Client: The target is a phosphoesterase from the Patescibacteria group: MKIAILSDTHDNTPVIVWIIEYLNQQGITTALHAGDVINPGVLFRFRDHYQGHLHFVFGNNDGEQALAERRANEAPNLTCHLQEMRLELEGKKLFMNHYSSISESVAKSGEFDVSIGGHDHEYRVIEYGQSLFINPGNTVTKDKWLPQPADEESGFVVLDLSTMKHERIMPPKELW

The starting antibody Fv is: VH: EVQLQQSGAELVRPGALVKLSCKASGFTLTYYNMHWVKQRPEQGLELIGWILTYSGNTIYDPKFQDKASITADTSSNTAYLQLSSLTSEDTAVYYCARLTATDGLYWGQGTTLTVSS VL: DIKMTQSPSSMSASLGESVTITCKASRDIYGDLSWYQQKPWKSPKTLIYYADNLADGVPSRFSGSGSGQDYSLTISSLESDDTATYYCLQEVSLTWTFGSGTKLELK

Structure prediction before any mutation:
Amino acid sequence: MKIAILSDTHDNTPVIVWIIEYLNQQGITTALHAGDVINPGVLFRFRDHYQGHLHFVFGNNDGEQALAERRANEAPNLTCHLQEMRLELEGKKLFMNHYSSISESVAKSGEFDVSIGGHDHEYRVIEYGQSLFINPGNTVTKDKWLPQPADEESGFVVLDLSTMKHERIMPPKELW
Amino acid sequence: EVQLQQSGAELVRPGALVKLSCKASGFTLTYYNMHWVKQRPEQGLELIGWILTYSGNTIYDPKFQDKASITADTSSNTAYLQLSSLTSEDTAVYYCARLTATDGLYWGQGTTLTVSS
Amino acid sequence: DIKMTQSPSSMSASLGESVTITCKASRDIYGDLSWYQQKPWKSPKTLIYYADNLADGVPSRFSGSGSGQDYSLTISSLESDDTATYYCLQEVSLTWTFGSGTKLELK
Repeated sequence: MKIAILSDTHDNTPVIVWIIEYLNQQGITTALHAGDVINPGVLFRFRDHYQGHLHFVFGNNDGEQALAERRANEAPNLTCHLQEMRLELEGKKLFMNHYSSISESVAKSGEFDVSIGGHDHEYRVIEYGQSLFINPGNTVTKDKWLPQPADEESGFVVLDLSTMKHERIMPPKELW
Repeated sequence: EVQLQQSGAELVRPGALVKLSCKASGFTLTYYNMHWVKQRPEQGLELIGWILTYSGNTIYDPKFQDKASITADTSSNTAYLQLSSLTSEDTAVYYCARLTATDGLYWGQGTTLTVSS
Repeated sequence: DIKMTQSPSSMSASLGESVTITCKASRDIYGDLSWYQQKPWKSPKTLIYYADNLADGVPSRFSGSGSGQDYSLTISSLESDDTATYYCLQEVSLTWTFGSGTKLELK
């Protein structure tokens, strides 16, 4: 089973749309979003276009959380976990919180097979014993809000739960 | 080329049941949500509901909850709208539409349903 | 429920004119608005999706704008082929709401 892991998408609609179409075409039916969606409209794009199921938590910049939670509860393919997700998929225990400081500490505890964070926009995958910590980075394209290091800050992660191998997927450059 | 081919016009009596079809070609049905829309003269466009074609999950507008049943058959690449307990208010053109994130709705040609005693 | 108020209900304009059709939502719809053209005896055709994105094959004289509750469709340099009824659609709610339509006729 392959899952998608993304975070800090903010309101980058062209990249979000591309990601949804990619996941549908690849048959990836579970997506995890570690927060900072910013606008509930991004969640509606997943609701309306993603054939799989999106699980998400709130980040520090998520406004209108009551609306986002209500709309997720109505949708058959969205689940809001509020601030923290605990889920079991294919016998793997998964933890997700927007703050990487929390999720990385959870990975170090060894209680989960996968621990997912975001917030700092830094892509990294770190093994702590038998636990895998993942920060998928952001999907913000080149803009004036962030320092733009060479092309490495925008993308998401596909994790194969059967092998525990991961791959970073980056959007086409024409979407930047 | 993307095409949605809807079934032919139907003339039915009140109280009957009808099943309308929408066959997709040029794309895989399970990649997209499929929508059904009703249009009566002077009433404009009304969403009936939609289906997540991969899972089979359905959502209905409350006005159609007890009227409509939406299904999809992935093996034939076809979506269906079943309407029950027909009345003259069900006389309309019915559209199926594929929703995409990059182009919005792509509409079928429509099926005219006439409910007449 | 999100109510869509589309204006005007009908209009007449001359070739080459610029016309604007508006939709107002009863609450914020976050740019989840599309515009459709329907010619007599034909199915609707998508013009604009997500408020301001032009659908494939749609001439660039069509444009969408707006945010929050207020949205507009503009047709610059009107052509005879633009005689149709135009609808907006909000996609924020699980069960969508269409505008009542604007019938555009050429003088």

Consultant: Every structure and outcome here is a computed prediction, with no binding measurements behind it.

Client: Numbering each chain sequentially, with H: for heavy, L: for light and no prefix for the target, what does H:W50Q do?

Consultant: It ranks far worse than the start. This CDR-H2 tryptophan only grazes R47, yet the mutant has no reliably predicted pose. The ring may support the shape of the binding site.

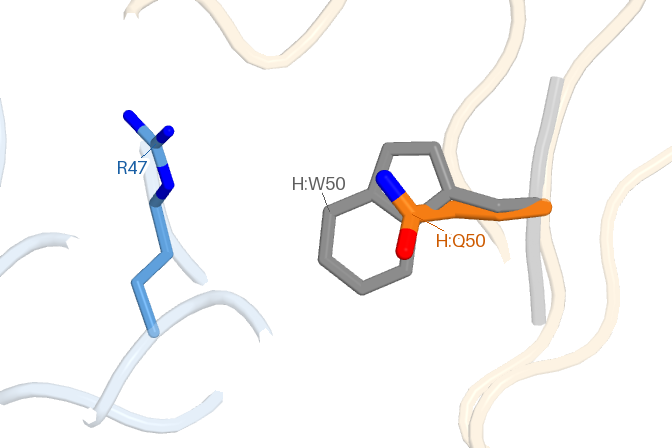
H:W50Q near R47, with the old side chain gray, the new one orange and the target's residues blue. Each close-up shows one of several predicted models, with close polar atoms joined by dashes; the text goes by what most predictions agree on, which may be fewer bonds.

Client: And H:W50E?

Consultant: Predicted affinity again decreases sharply, and the pose is uncertain. Even a charge complementary to R47 is no substitute, which suggests that tryptophan's bulk matters.

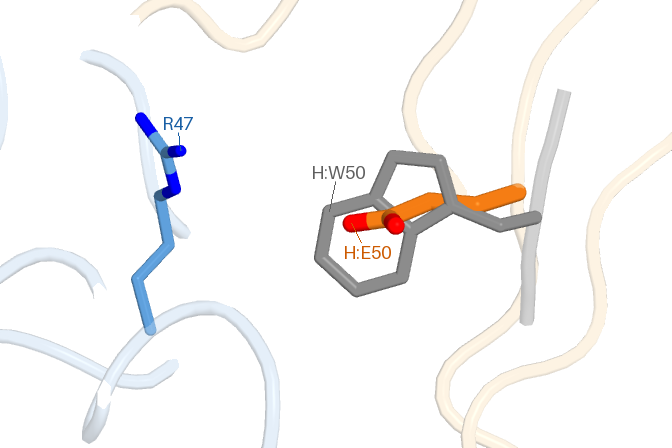
H:W50E near the target's R47.

Client: What about L:Y50D in CDR-L2?

Consultant: It ranks about the same, so the start remains the incumbent. Tyrosine rests against R45 and hydrogen-bonds to H49, while aspartate forms a salt bridge with R45, apparently an even trade.

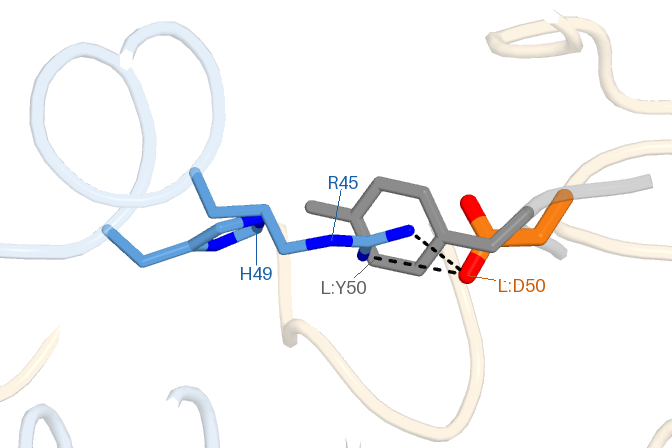
L:Y50D with R45 and H49.

Client: How does H:T53Y fare?

Consultant: The predicted effect is strongly negative. This CDR-H2 threonine only brushes Q51, and the mutant cannot be placed with confidence. Perhaps the loop has no room for a ring.

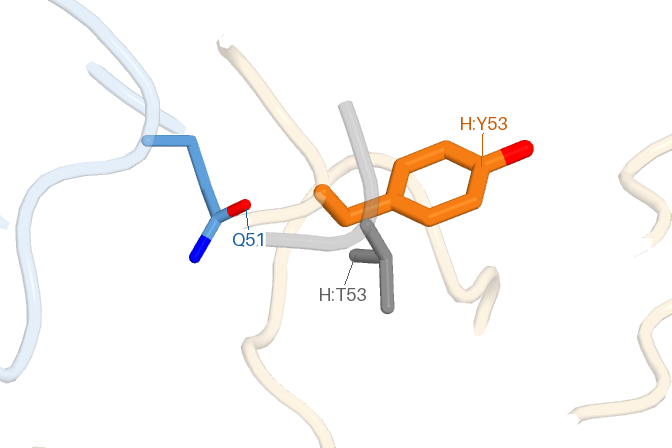
H:T53Y near Q51, with the mutant laid onto the earlier design's pose.

Client: What comes of H:A101L/L:V92F?

Consultant: This mutant is expected to be a weaker binder. In CDR-H3, leucine keeps alanine's contacts with V17 and H49 and adds I20 and E21, while the backbone hydrogen bond moves from H49 to R45. In CDR-L3, phenylalanine keeps the backbone bond to R47 and adds one to R71, but leaves F44 for L67 and R71. The extra bulk may disturb the fit, though neither replacement can be blamed alone.

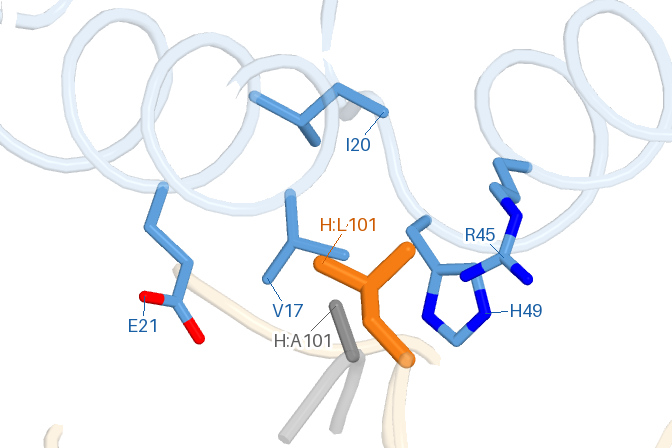
H:A101L among V17, I20, E21, R45 and H49.

Client: And H:Y31G in CDR-H1?

Consultant: It ranks worse. Tyrosine lies against N24 and Q25 on a target helix, and with glycine no dependable pose emerges. Losing the ring probably removes useful packing and loosens the loop.

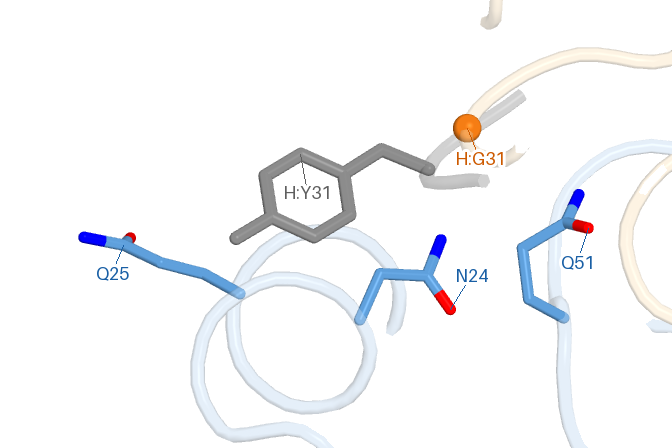
H:Y31G with N24, Q25 and Q51.

Client: What does H:T102R/L:S93N do?

Consultant: Predicted affinity increases, making this the incumbent. In CDR-H3, threonine hardly reaches V17 and E21, whereas the long, positive arginine lies against both and forms a salt bridge with E21. In CDR-L3, serine's faint contact with R47 gives way to an asparagine hydrogen bond with R71. Either replacement, or both, could be responsible.

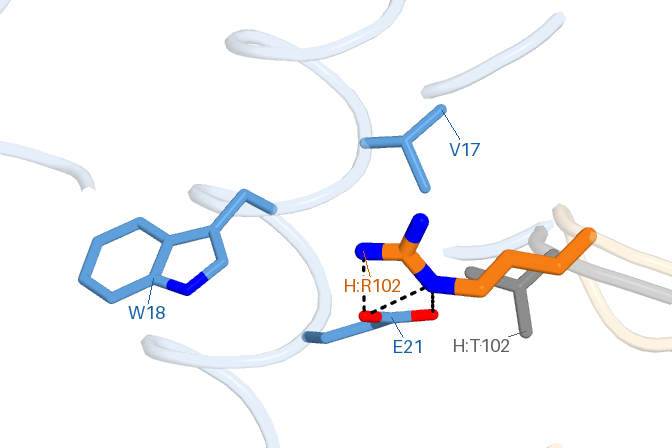
H:T102R beside V17, W18 and E21.

Client: How about L:Y30F in CDR-L1?

Consultant: The predicted effect is neutral, so tyrosine stays. Both rings rest on L67, suggesting that the hydroxyl adds little in this incumbent.

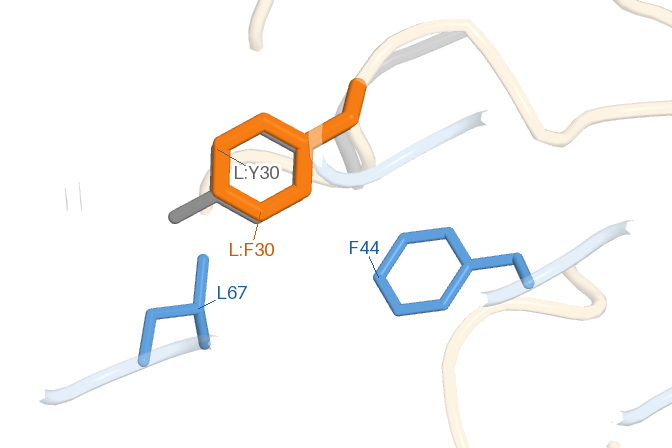
L:Y30F with F44 and L67.

Client: And H:T100L/L:E91D?

Consultant: That pair ranks worse. H:100 in CDR-H3 only skims H49 with either side chain, and either acid at L:91 in CDR-L3 makes a backbone hydrogen bond to R47 while sitting near the negative D48. Elsewhere, L:D32 exchanges its proximity to D48 for a salt bridge with R45, and H:R102 loses its packing against E21. These mixed changes do not clearly explain the result.

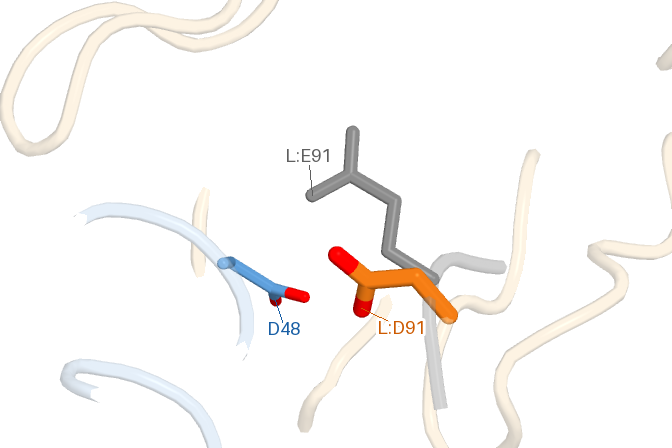
L:E91D near D48.

Client: What happens with H:L52I/H:I59K in CDR-H2?

Consultant: Predicted affinity is about unchanged, and the incumbent stands. Isoleucine at H:52 keeps the contact with N77 and adds Q51. Lysine at H:59 gives up packing against P76 and scarcely reaches E74, while L:N93 loses its hydrogen bond to R71. Gains and losses may cancel.

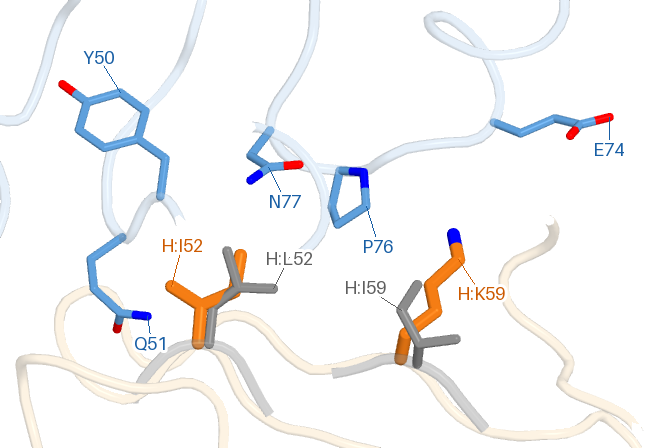
H:L52I/H:I59K with the target's Y50, Q51, E74, P76 and N77.

Client: What about L:W96R in CDR-L3?

Consultant: This mutant is expected to be a stronger binder and becomes the incumbent. Tryptophan has no consistent contact with the target, while arginine forms a salt bridge with D48. Pairing with that acid, which also has binder acids nearby, seems to outweigh approaching the positive R47.

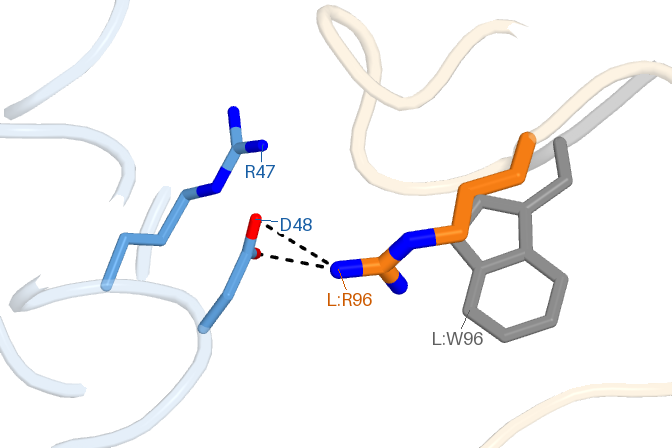
L:W96R with R47 and D48.

Client: And H:L99P/L:Y50K?

Consultant: It ranks far worse. Leucine in CDR-H3 sits against D48 and H49, but proline only grazes H49. Lysine loses tyrosine's packing against R45 and hydrogen bond to H49, and puts a positive charge beside R45. The salt bridge from H:R102 to E21 also goes, as do the contacts of L:Y30 with E64 and L67. Charge repulsion and a loop constrained by proline are both plausible causes.

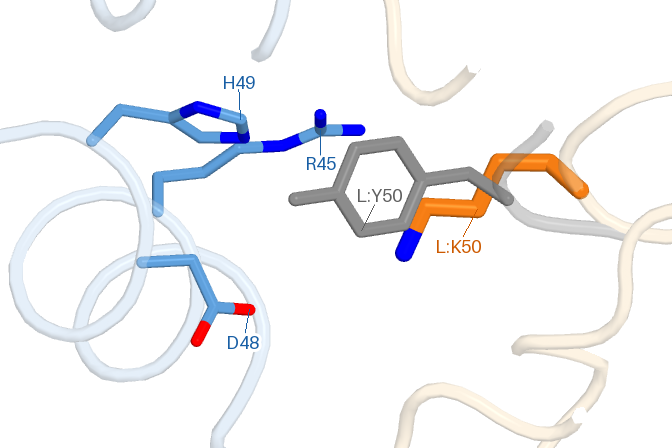
L:Y50K near R45, D48 and H49.

Client: How does L:L94Q do?

Consultant: Predicted affinity decreases. This CDR-L3 leucine nestles against R47 and E74. Glutamine keeps the R47 contact but trades packing against E74 for a hydrogen bond to its backbone, which may not repay the cost of taking a polar group out of water.

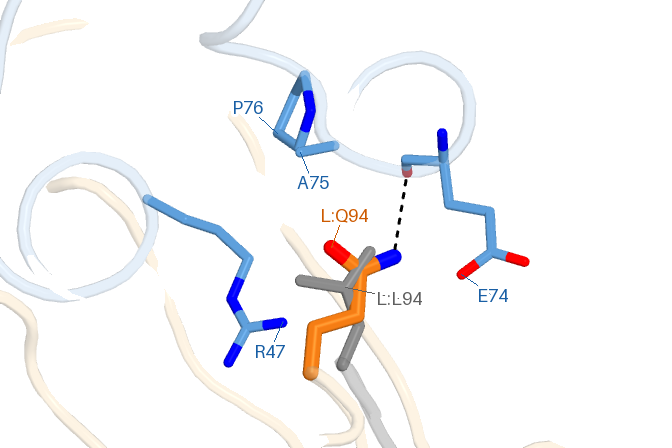
L:L94Q with R47, E74, A75 and P76.

Client: What of H:Y32F in CDR-H1?

Consultant: It ranks level with the incumbent and is not kept. Either ring makes only glancing contact with Q51, so the hydroxyl appears to matter little.

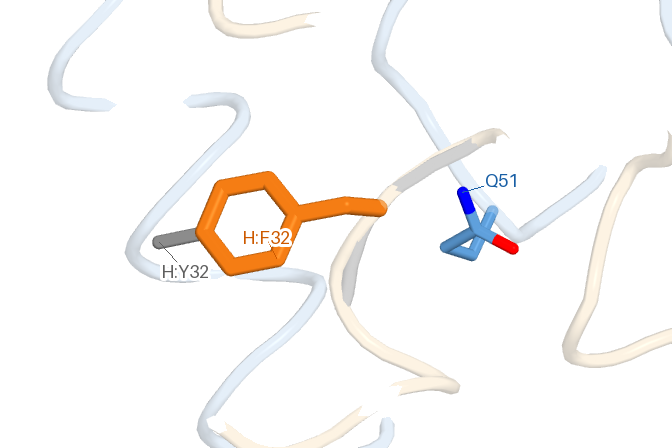
H:Y32F near Q51.

Client: And H:L52I by itself?

Consultant: The predicted effect is positive, giving a new incumbent. Leucine contacts P76 and N77, whereas isoleucine, branching nearer the backbone, contacts Q51 and N77. That may be a snugger fit, although L:Y30 loses its packing against E64 and L67. H:I59K may have masked the benefit earlier, but that mutant also lacked L:W96R, so the comparison is imperfect.

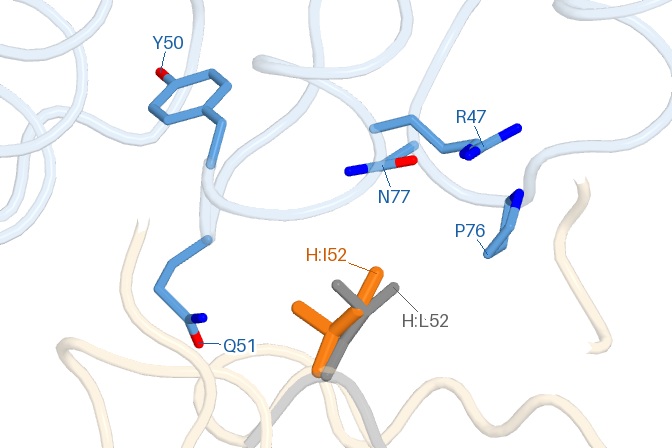
H:L52I with the target's R47, Y50, Q51, P76 and N77.

Client: What does H:N33Q/H:I59V give?

Consultant: Predicted affinity stays about the same, so neither replacement is carried forward. Asparagine in CDR-H1 hydrogen-bonds to Q51 and the D48 backbone. The longer glutamine drops Q51, bonds to the backbones of R47 and D48, and leans on D48. Valine preserves isoleucine's contact with P76. H:W50 gains packing against P76, and H:L99 against D48, with no evident net benefit.

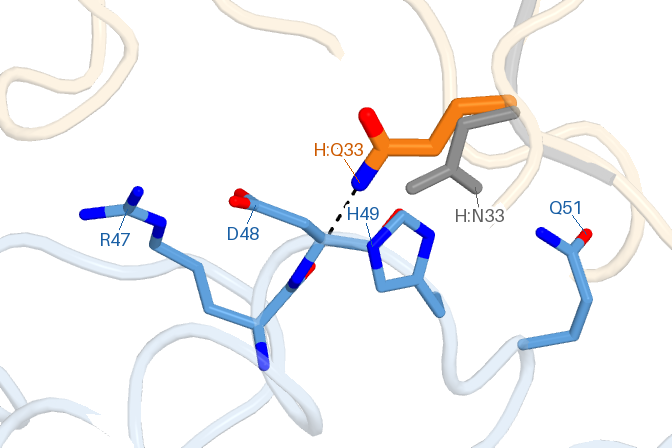
H:N33Q with R47, D48, H49 and Q51.

Client: Which design is best overall?

Consultant: The one carrying H:L52I/H:T102R/L:S93N/L:W96R, which ranks far better than the start and has a confidently predicted interface: VH: EVQLQQSGAELVRPGALVKLSCKASGFTLTYYNMHWVKQRPEQGLELIGWIITYSGNTIYDPKFQDKASITADTSSNTAYLQLSSLTSEDTAVYYCARLTARDGLYWGQGTTLTVSS VL: DIKMTQSPSSMSASLGESVTITCKASRDIYGDLSWYQQKPWKSPKTLIYYADNLADGVPSRFSGSGSGQDYSLTISSLESDDTATYYCLQEVNLTRTFGSGTKLELK

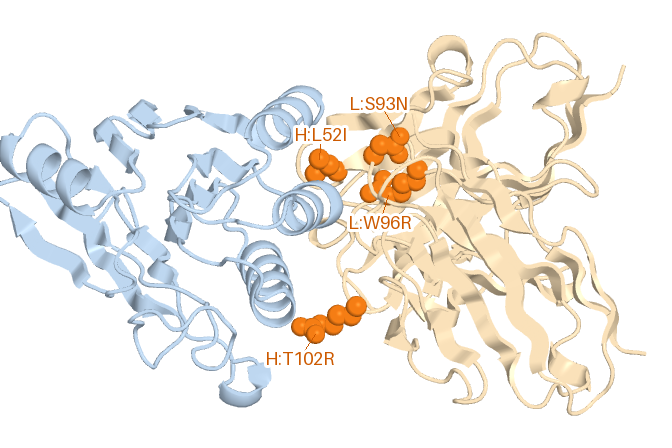
The whole final complex, with the target pale blue, the binder pale orange and the side chains that differ from the start as orange spheres.

Client: So what does this target want from a binder?

Consultant: The predictions favor long, positive side chains facing its acids: arginine at L:96 for D48, and probably arginine at H:102 for E21, though that gain comes jointly with L:S93N. They favor aliphatic side chains at H:52, where isoleucine meets Q51 and N77, and at L:94, where leucine meets R47, E74 and A75. They also favor keeping H:Y31 against N24 and Q25, the bulky H:W50, and the small, polar H:T53, which joins H:N33 in hydrogen-bonding to Q51 in the final design. Facing R45, L:50 accepts tyrosine or aspartate, while the hydroxyls of L:Y30 and H:Y32 look dispensable.

They disfavor glutamine or glutamate at H:50, tyrosine at H:53, glycine at H:31 and glutamine at L:94. On the evidence of paired replacements only, they also argue against extra bulk at H:101 and L:92, proline at H:99 with lysine at L:50, and leucine at H:100 with aspartate at L:91. Added contacts do not reliably raise predicted affinity, and a residue that hardly meets the target may still need to stay.